Scientist: The starting design is a 66-residue minibinder against Cmr5, a CRISPR type III-B/RAMP module-associated protein from Halanaerobiales.

Target sequence: MENKNVSLQISAYSYKCITEISDKKYKAKYKTIAKKLGQMILKNGLIQTLVFLHSKNKDEHKQLIKHLVKWWEKTSRLDGSLVTKEIDYEDEEMSTANQKALEKVTQLSSKNYKLYTKESLKLSIWLARLADGMIADEE

Starting binder sequence: DEERERRRRQRFYRNGKRLLVLAVERGLISERFAEYMLEFLRAEADGDEDDDIDDDEFLNFPDSPQ

Predicted complex (target, then binder):
Amino acid sequence: MENKNVSLQISAYSYKCITEISDKKYKAKYKTIAKKLGQMILKNGLIQTLVFLHSKNKDEHKQLIKHLVKWWEKTSRLDGSLVTKEIDYEDEEMSTANQKALEKVTQLSSKNYKLYTKESLKLSIWLARLADGMIADEE
Amino acid sequence: DEERERRRRQRFYRNGKRLLVLAVERGLISERFAEYMLEFLRAEADGDEDDDIDDDEFLNFPDSPQ
């Protein structure tokens, strides 16, 4: 039975994410990658997608990874501490914190890795919808 | 200075390679995919922004059973 409180949490969280990047010069690029995120995860897998985003190392990619990691920390559908316990985005450069998170993802049990993948797919749908509705394309 | 920036880029490469190795060891990615991504990690570490992989190329990367 689906928990309506968690559904409200993911929509509110996604709205916060899109609002946060709406005044950034990279917002159109973030929109582009956010709209492809779900397809990337479905086609290639979670860690492959994360490594791709990380290797690009642009502001939009770093921010998208952070948005995923912070959702894993927040949602009641995961034990986010498996990944986020030793990470502090306020005390570390974003790429360094993202690196630590991704290393922890490689250490997840098979069961938890599948749960993280499922949650990331759920978030990707919301991020894509809200980015599409809230962020203008570059002219 | 330039040496400090070079050290930062080298650290990024080492950390990315470590991530790829861990993922291969856990069976999460193939060695073929890891080799593919290593080339892009090297390019980013060298500051080569002209040969960046695009999103559509990644989407079409075969996670092939070959």
């Amino acid at each position: 039975m689906e928990n309506k409180n968690v559904s409200l949490q993911i929509s509110a969280y996604s709205y916060k994410c899109i609002t946060e990047i709406s005044d950034k010069k990279y917002k159109a690029k973030y929109k582009t990658i956010a709209k492809k995120l779900g397809q990337m995860i479905l086609k290639n897998g979670l860690i492959q997608t994360l490594v791709f985003l990380h290797s690009k190392n642009k502001d939009e990619h770093k921010q998208l990874i952070k948005h995923l990691v912070k959702w894993w920390e927040k949602t009641s559908r995961l034990d986010g501490s498996l990944v986020t316990k030793e990470i502090d985005y306020e005390d570390e450069e974003m790429s360094t914190a993202n690196q630590k998170a991704l290393e922890k993802v490689t250490q997840l049990s098979s069961k938890n890795y599948k749960l993280y993948t499922k949650e990331s797919l759920k978030l990707s749908i919301w991020l894509a919808r809200l980015a599409d509705g809230m962020i203008a394309d570059e002219e | 200075d330039e040496e400090r920036e070079r050290r930062r880029r080298q650290r990024f490469y080492r950390n990315g390679k470590r991530l790829l190795v861990l993922a291969v060891e856990r069976g999460l990615i193939s060695e073929r995919f890891a080799e593919y991504m290593l080339e892009f990690l090297r390019a980013e570490a060298d500051g080569d922004e002209d040969d960046d992989i695009d999103d559509d190329e990644f989407l079409n990367f075969p996670d092939s059973p070959q």

How does it sit?

Colleague: Every structure and outcome here comes from computation, not experiment. The binder lays three helices against a mostly helical site. Helix 1 reaches target H54 and the stretch around Q99, E103 and T106. Helix 2 covers target Q48, V51, F52 and S55. Helix 3 brings aspartates to target K36 and K56, and hydrophobic side chains to target M40.

Scientist: The first mutant is D52Y, in helix 3, where the aspartate forms a salt bridge with target K56. What happens?

Colleague: Predicted affinity is essentially unchanged, so the starting sequence remains the working design. The tyrosine finds no lasting contact, and binder N60 loses its hydrogen bond to target K43. This particular salt bridge seems dispensable.

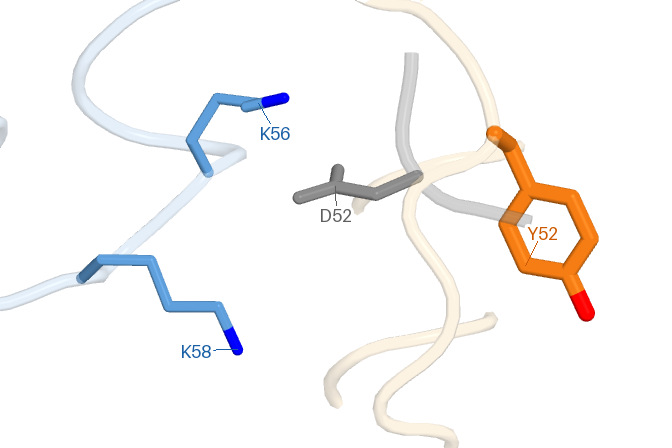
D52Y near target K56 and K58, with the old side chain gray, the new one orange and target residues blue. Each close-up shows one of several predicted models, with close polar atoms joined by dashes; the text counts only contacts that most of the models share.

Scientist: What about L19Q? This helix 1 leucine rests against target V51, L102 and E103.

Colleague: It is disfavored by the calculation. No reliable pose emerges, so its contacts are unknown. Glutamine probably brings a polar amide to a largely hydrophobic patch that cannot repay the loss of surrounding water.

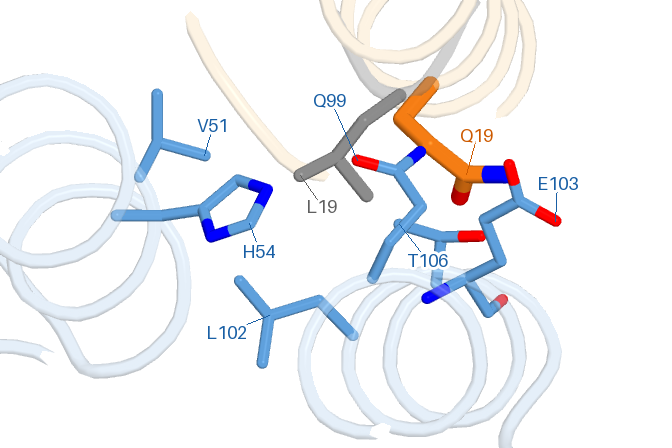
L19Q laid onto the earlier design's pose, with target V51, H54, Q99, L102, E103 and T106.

Scientist: E49L changes a loop glutamate that only grazes target K58.

Colleague: The mutant ranks about level with the working design. Leucine makes no persistent contact, which suggests that neither the charge nor a hydrophobic replacement has much to do here.

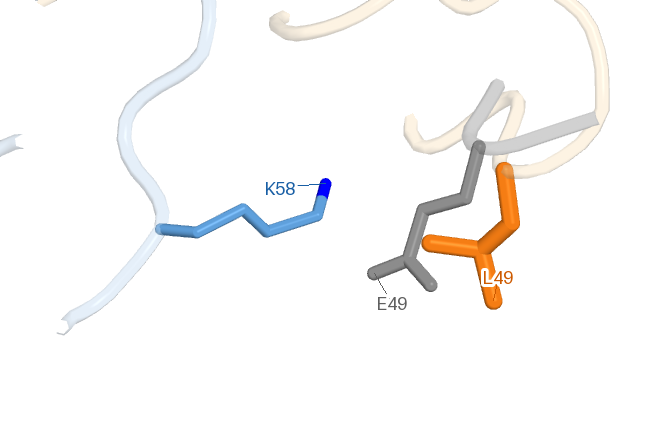
E49L beside target K58.

Scientist: Back in helix 1, how does L19F fare at the leucine's spot against target V51, L102 and E103?

Colleague: It ranks lower, and its placement is again too uncertain to read contacts from. Phenylalanine is hydrophobic, but its rigid ring may be too bulky. Taken with the glutamine result, that suggests the site needs leucine's shape as well as its nonpolar character.

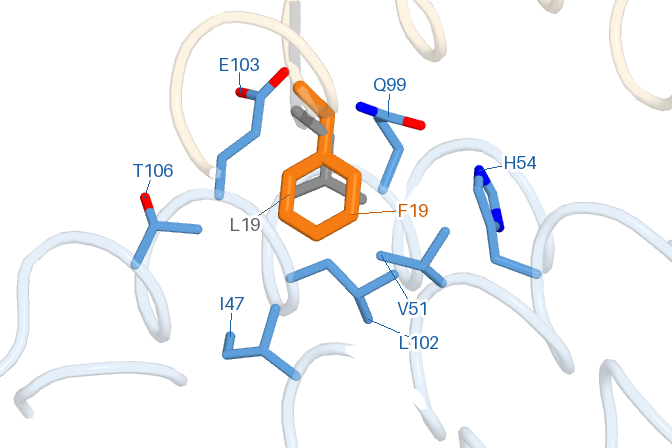
L19F with target I47, V51, H54, Q99, L102, E103 and T106.

Scientist: F61S replaces a phenylalanine just past helix 3 that brushes target N44.

Colleague: The calculation shows no real preference. Serine is just as marginal against N44, so the ring apparently adds little. Binder L20, L22 and L28 shed some packing without an evident cost.

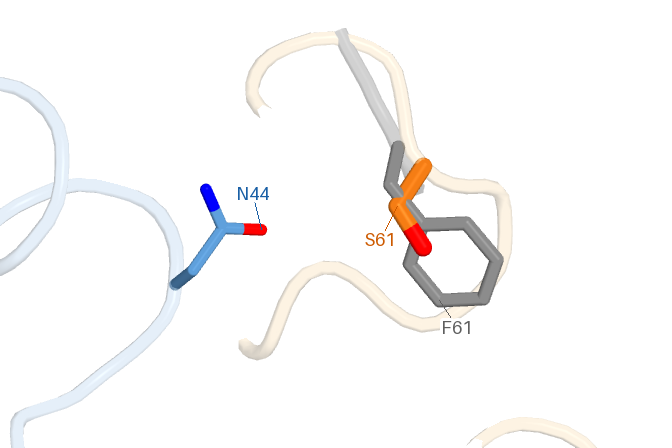
F61S next to target N44.

Scientist: And I29V, in the loop after helix 1? The isoleucine leans on target Q48.

Colleague: Affinity is expected to stay about the same. Valine still reaches Q48, though binder M37 loses touch with target F52. A slightly smaller branched side chain seems to be enough.

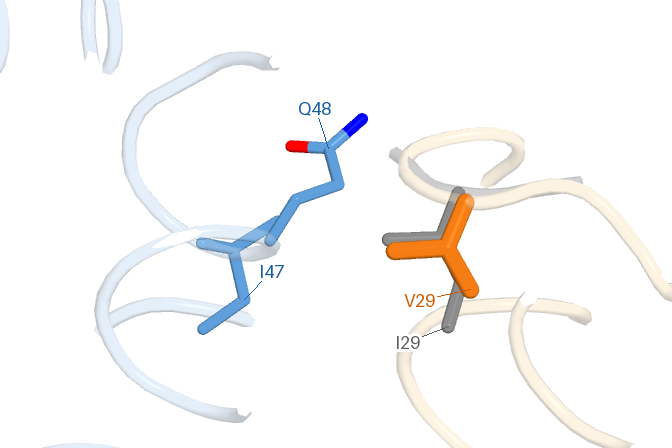
I29V with target I47 and Q48.

Scientist: Next is F12H. The phenylalanine, in helix 1, lies against target H54 and N57.

Colleague: Predicted affinity increases, and this mutant becomes the working design. Histidine keeps that packing and adds a hydrogen bond to the backbone of H54. The likely advantage is a ring that stays flat and aromatic while satisfying a polar group. Elsewhere, binder L19 gains contact with target Q99, while binder E44 and N60 lose hydrogen bonds to target N57 and K43.

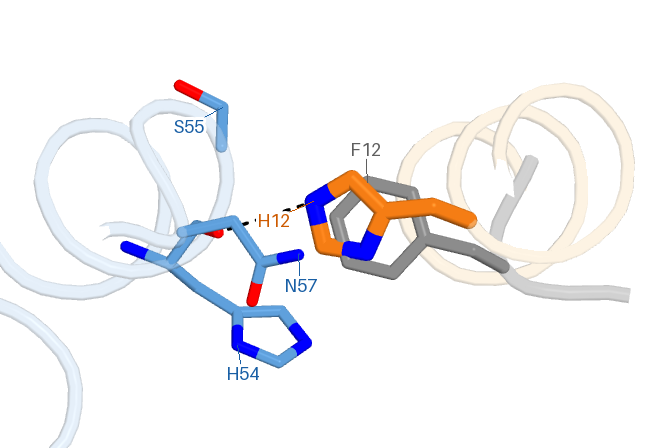
F12H with target H54, S55 and N57.

Scientist: With H12 in place, what does L28P do? This loop leucine touches target I47, T106 and Y113, and its backbone hydrogen-bonds to target Q48.

Colleague: That edit is computed to be unfavorable. Proline retains the hydrogen bond and the contact with I47, but no longer meets T106 or Y113. Its short ring probably covers too little of this surface, and it may also constrain the loop.

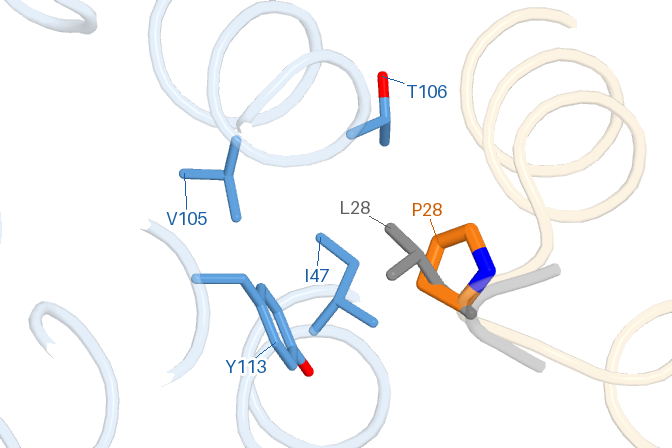
L28P with target I47, V105, T106 and Y113.

Scientist: Q66D alters the binder's last residue, which has no stable contact with the target.

Colleague: The ranking hardly moves. Aspartate stays clear of the target too, so the added charge presumably just faces solvent.

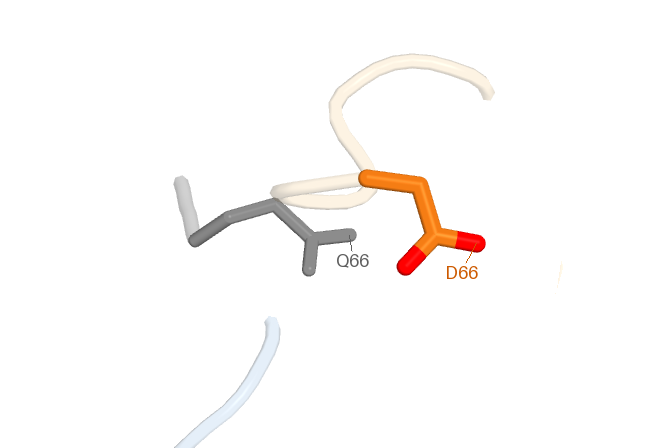
Q66D with the old binder laid onto the new pose and no target residue close enough to draw.

Scientist: In helix 2, L41 sits against target S55. How about L41N?

Colleague: It is computed to be roughly neutral. Asparagine hydrogen-bonds to S55, and binder R11 gains a salt bridge with target E93, but the backbones of binder L28 and F58 lose hydrogen bonds to target Q48 and N44. A small polar partner like serine seems to accept either packing or hydrogen bonding.

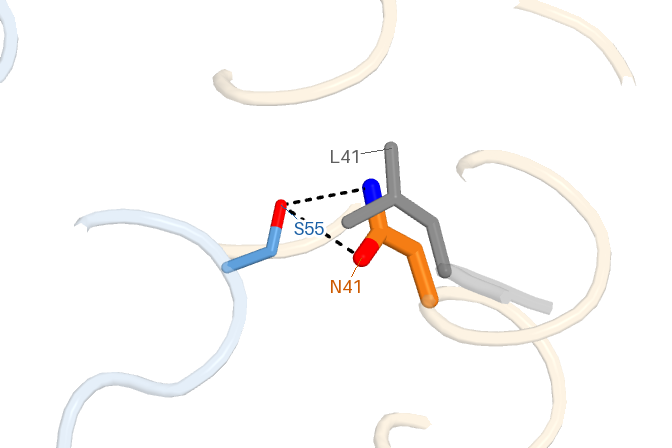
L41N beside target S55.

Scientist: R26H comes at the end of helix 1. In the working design, the arginine lies along target Q107 and hydrogen-bonds to its backbone.

Colleague: No appreciable change in affinity is predicted. Histidine gives up the hydrogen bond but rests against target T106 as well as Q107, which may compensate. The working design still carries only F12H.

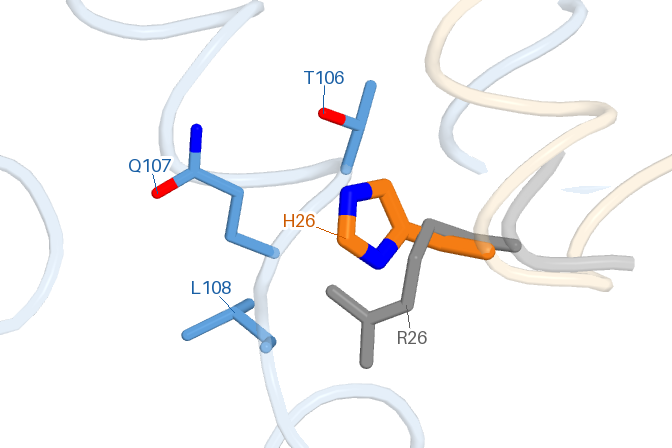
R26H with target T106, Q107 and L108.

Scientist: What follows from L59M, in helix 3? The leucine contacts target Q39 and M40, with a backbone hydrogen bond to target K43.

Colleague: This is expected to enhance affinity greatly, and it joins F12H in the working design. Methionine still meets Q39 and M40, without the bond to K43. Binder R11 pairs with target E93 and binder R26 settles against target T106, although binder R8 nears the like-charged target K62 and helix 1 loses some leucine packing. A flexible, unbranched side chain may fit this surface more comfortably, but the contacts don't explain so large a gain.

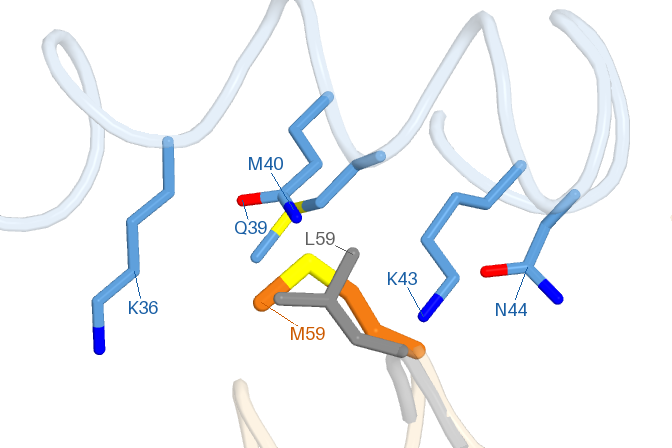
L59M with target K36, Q39, M40, K43 and N44.

Scientist: Now N15D, in helix 1. The asparagine nestles against target Q99 and makes a backbone hydrogen bond with it.

Colleague: Predicted affinity decreases sharply. Yet aspartate keeps the same interactions with Q99, so the local contacts offer no explanation. A charge may be costly to shield from water here, or unwelcome near target E103, one helical turn from Q99. Farther away, binder D50 loses contact with target K58.

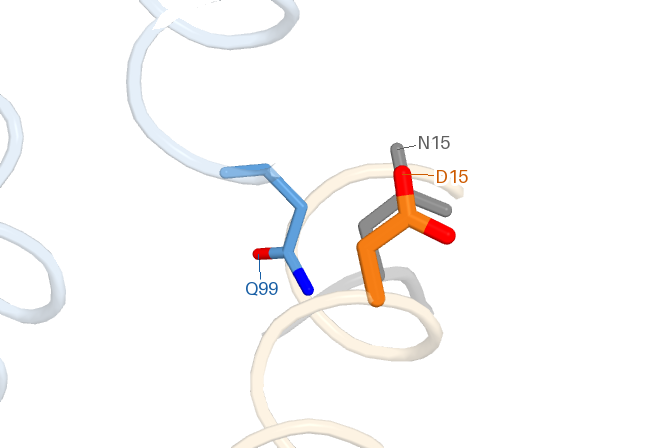
N15D beside target Q99.

Scientist: E44K reverses a charge in helix 2, where the glutamate now touches target N57.

Colleague: The mutant ranks far lower. Lysine lies against target K56 instead and hydrogen-bonds to its backbone. With target K56 and K58 flanking N57, I infer that a positive charge suits this neighborhood poorly, whatever hydrogen bond it finds.

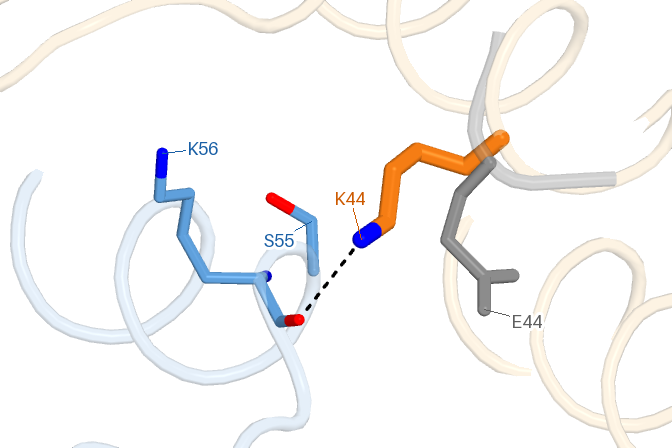
E44K with target S55 and K56, the old binder laid onto the new pose.

Scientist: And D54T? In the working design, this helix 3 aspartate contacts target F52 and forms a salt bridge with target K56.

Colleague: The calculation strongly disfavors it. Threonine only skims F52, the salt bridge is gone, and binder F40 loses its packing against target F52 and S55. Unlike D52 in the starting design, D54 appears to be an important partner for K56, and it may help seat the neighboring contacts.

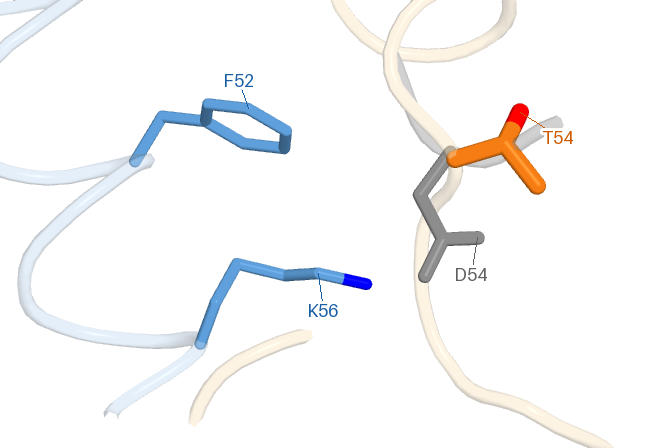
D54T with target F52 and K56.

Scientist: F40Y adds a hydroxyl to that helix 2 phenylalanine, which lies across target F52, S55 and K56.

Colleague: It is expected to reduce affinity substantially. Tyrosine holds no consistent target contact, and binder E44 and D48 lose their interactions with target N57 and K58. Perhaps the hydroxyl has no room or no partner, displacing this part of the binder.

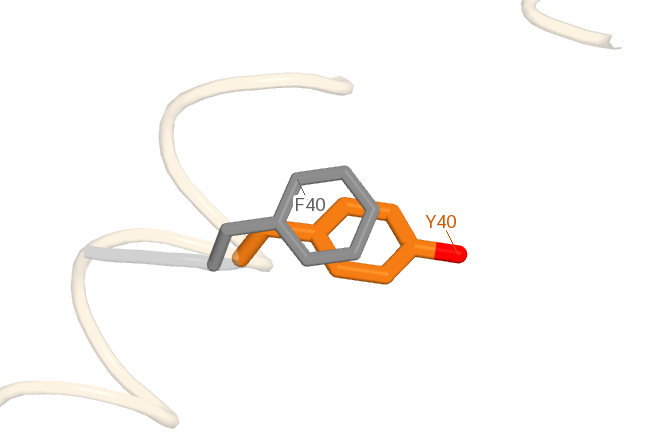
F40Y with the old binder laid onto the new pose and no target residue near enough to show.

Scientist: What about D50E, in the loop before helix 3? The aspartate forms a salt bridge with target K56, touches target K58 and sits near the like-charged target E60.

Colleague: That is computed to be highly unfavorable. Glutamate makes no lasting contact, and binder F40 comes away from target F52. Since the charge is the same, the extra methylene probably misplaces the carboxylate or alters the loop's shape.

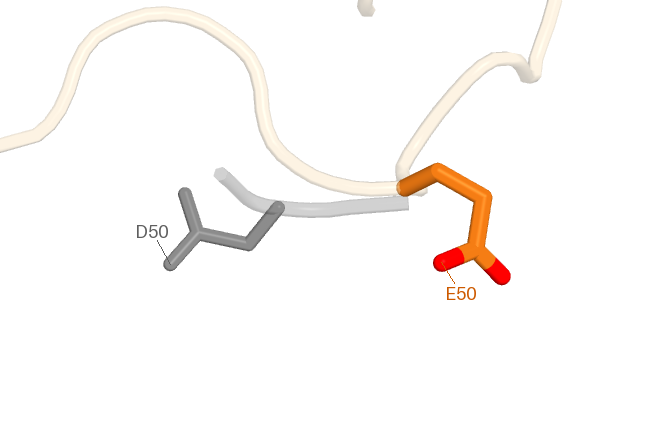
D50E with the old binder laid onto the new pose and no target residue within drawing range.

Scientist: D55W changes a helix 3 aspartate that touches target M40 and forms a salt bridge with target K36.

Colleague: It ranks about the same and is not carried forward. Tryptophan spreads over target I33, K36, M40 and F52, so broader packing may offset the lost charge pair. Salt bridges also shift elsewhere: binder E44 and D51 pair with target K58 and K29, while binder R11 and D50 lose theirs.

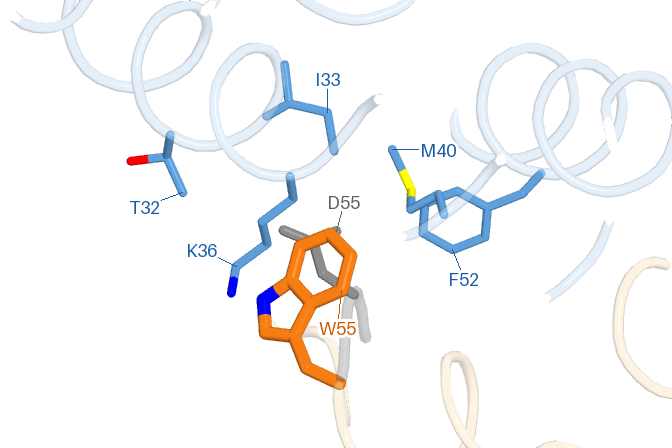
D55W with target T32, I33, K36, M40 and F52.

Scientist: Which design comes out best overall?

Colleague: The one carrying F12H and L59M. It ranks far higher than the start, and its interface is predicted with confidence.

Final binder sequence: DEERERRRRQRHYRNGKRLLVLAVERGLISERFAEYMLEFLRAEADGDEDDDIDDDEFMNFPDSPQ

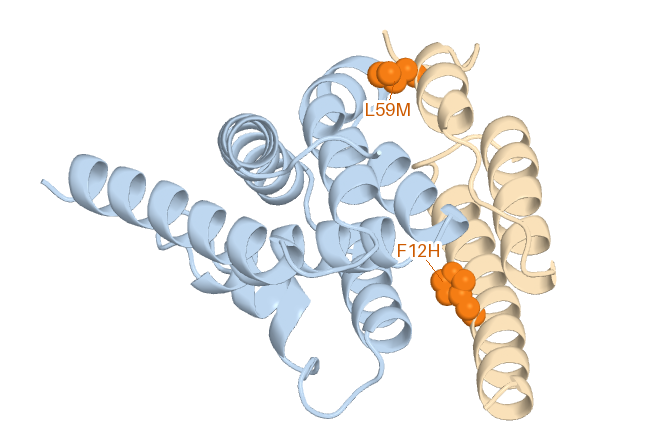
The whole final complex, with the target pale blue, the binder pale orange and the side chains that differ from the start shown as orange spheres.

Scientist: So what does this target want from a binder?

Colleague: The predictions favor closely fitted hydrophobic side chains: binder L19 against target L102 and E103, L28 by target T106, F40 across target F52, S55 and K56, and M59 against target Q39 and M40. Binder M37 and F58 also cover the central surface, though no mutant tests them. On the polar side, the predictions favor histidine at binder position 12, bonding to the backbone of target H54, and neutral asparagine at 15, beside target Q99. Around target K56 to K58, they favor aspartates at binder positions 50 and 54, and glutamate over lysine at 44.

The computed penalties argue against glutamine or phenylalanine at binder position 19, proline at 28, a negative charge at 15, a positive one at 44 and threonine at 54. Even the conservative F40Y and D50E are strongly disfavored. Binder positions 26, 29, 41, 49, 52, 55, 61 and 66 each tolerate the one replacement tried, without a predicted gain.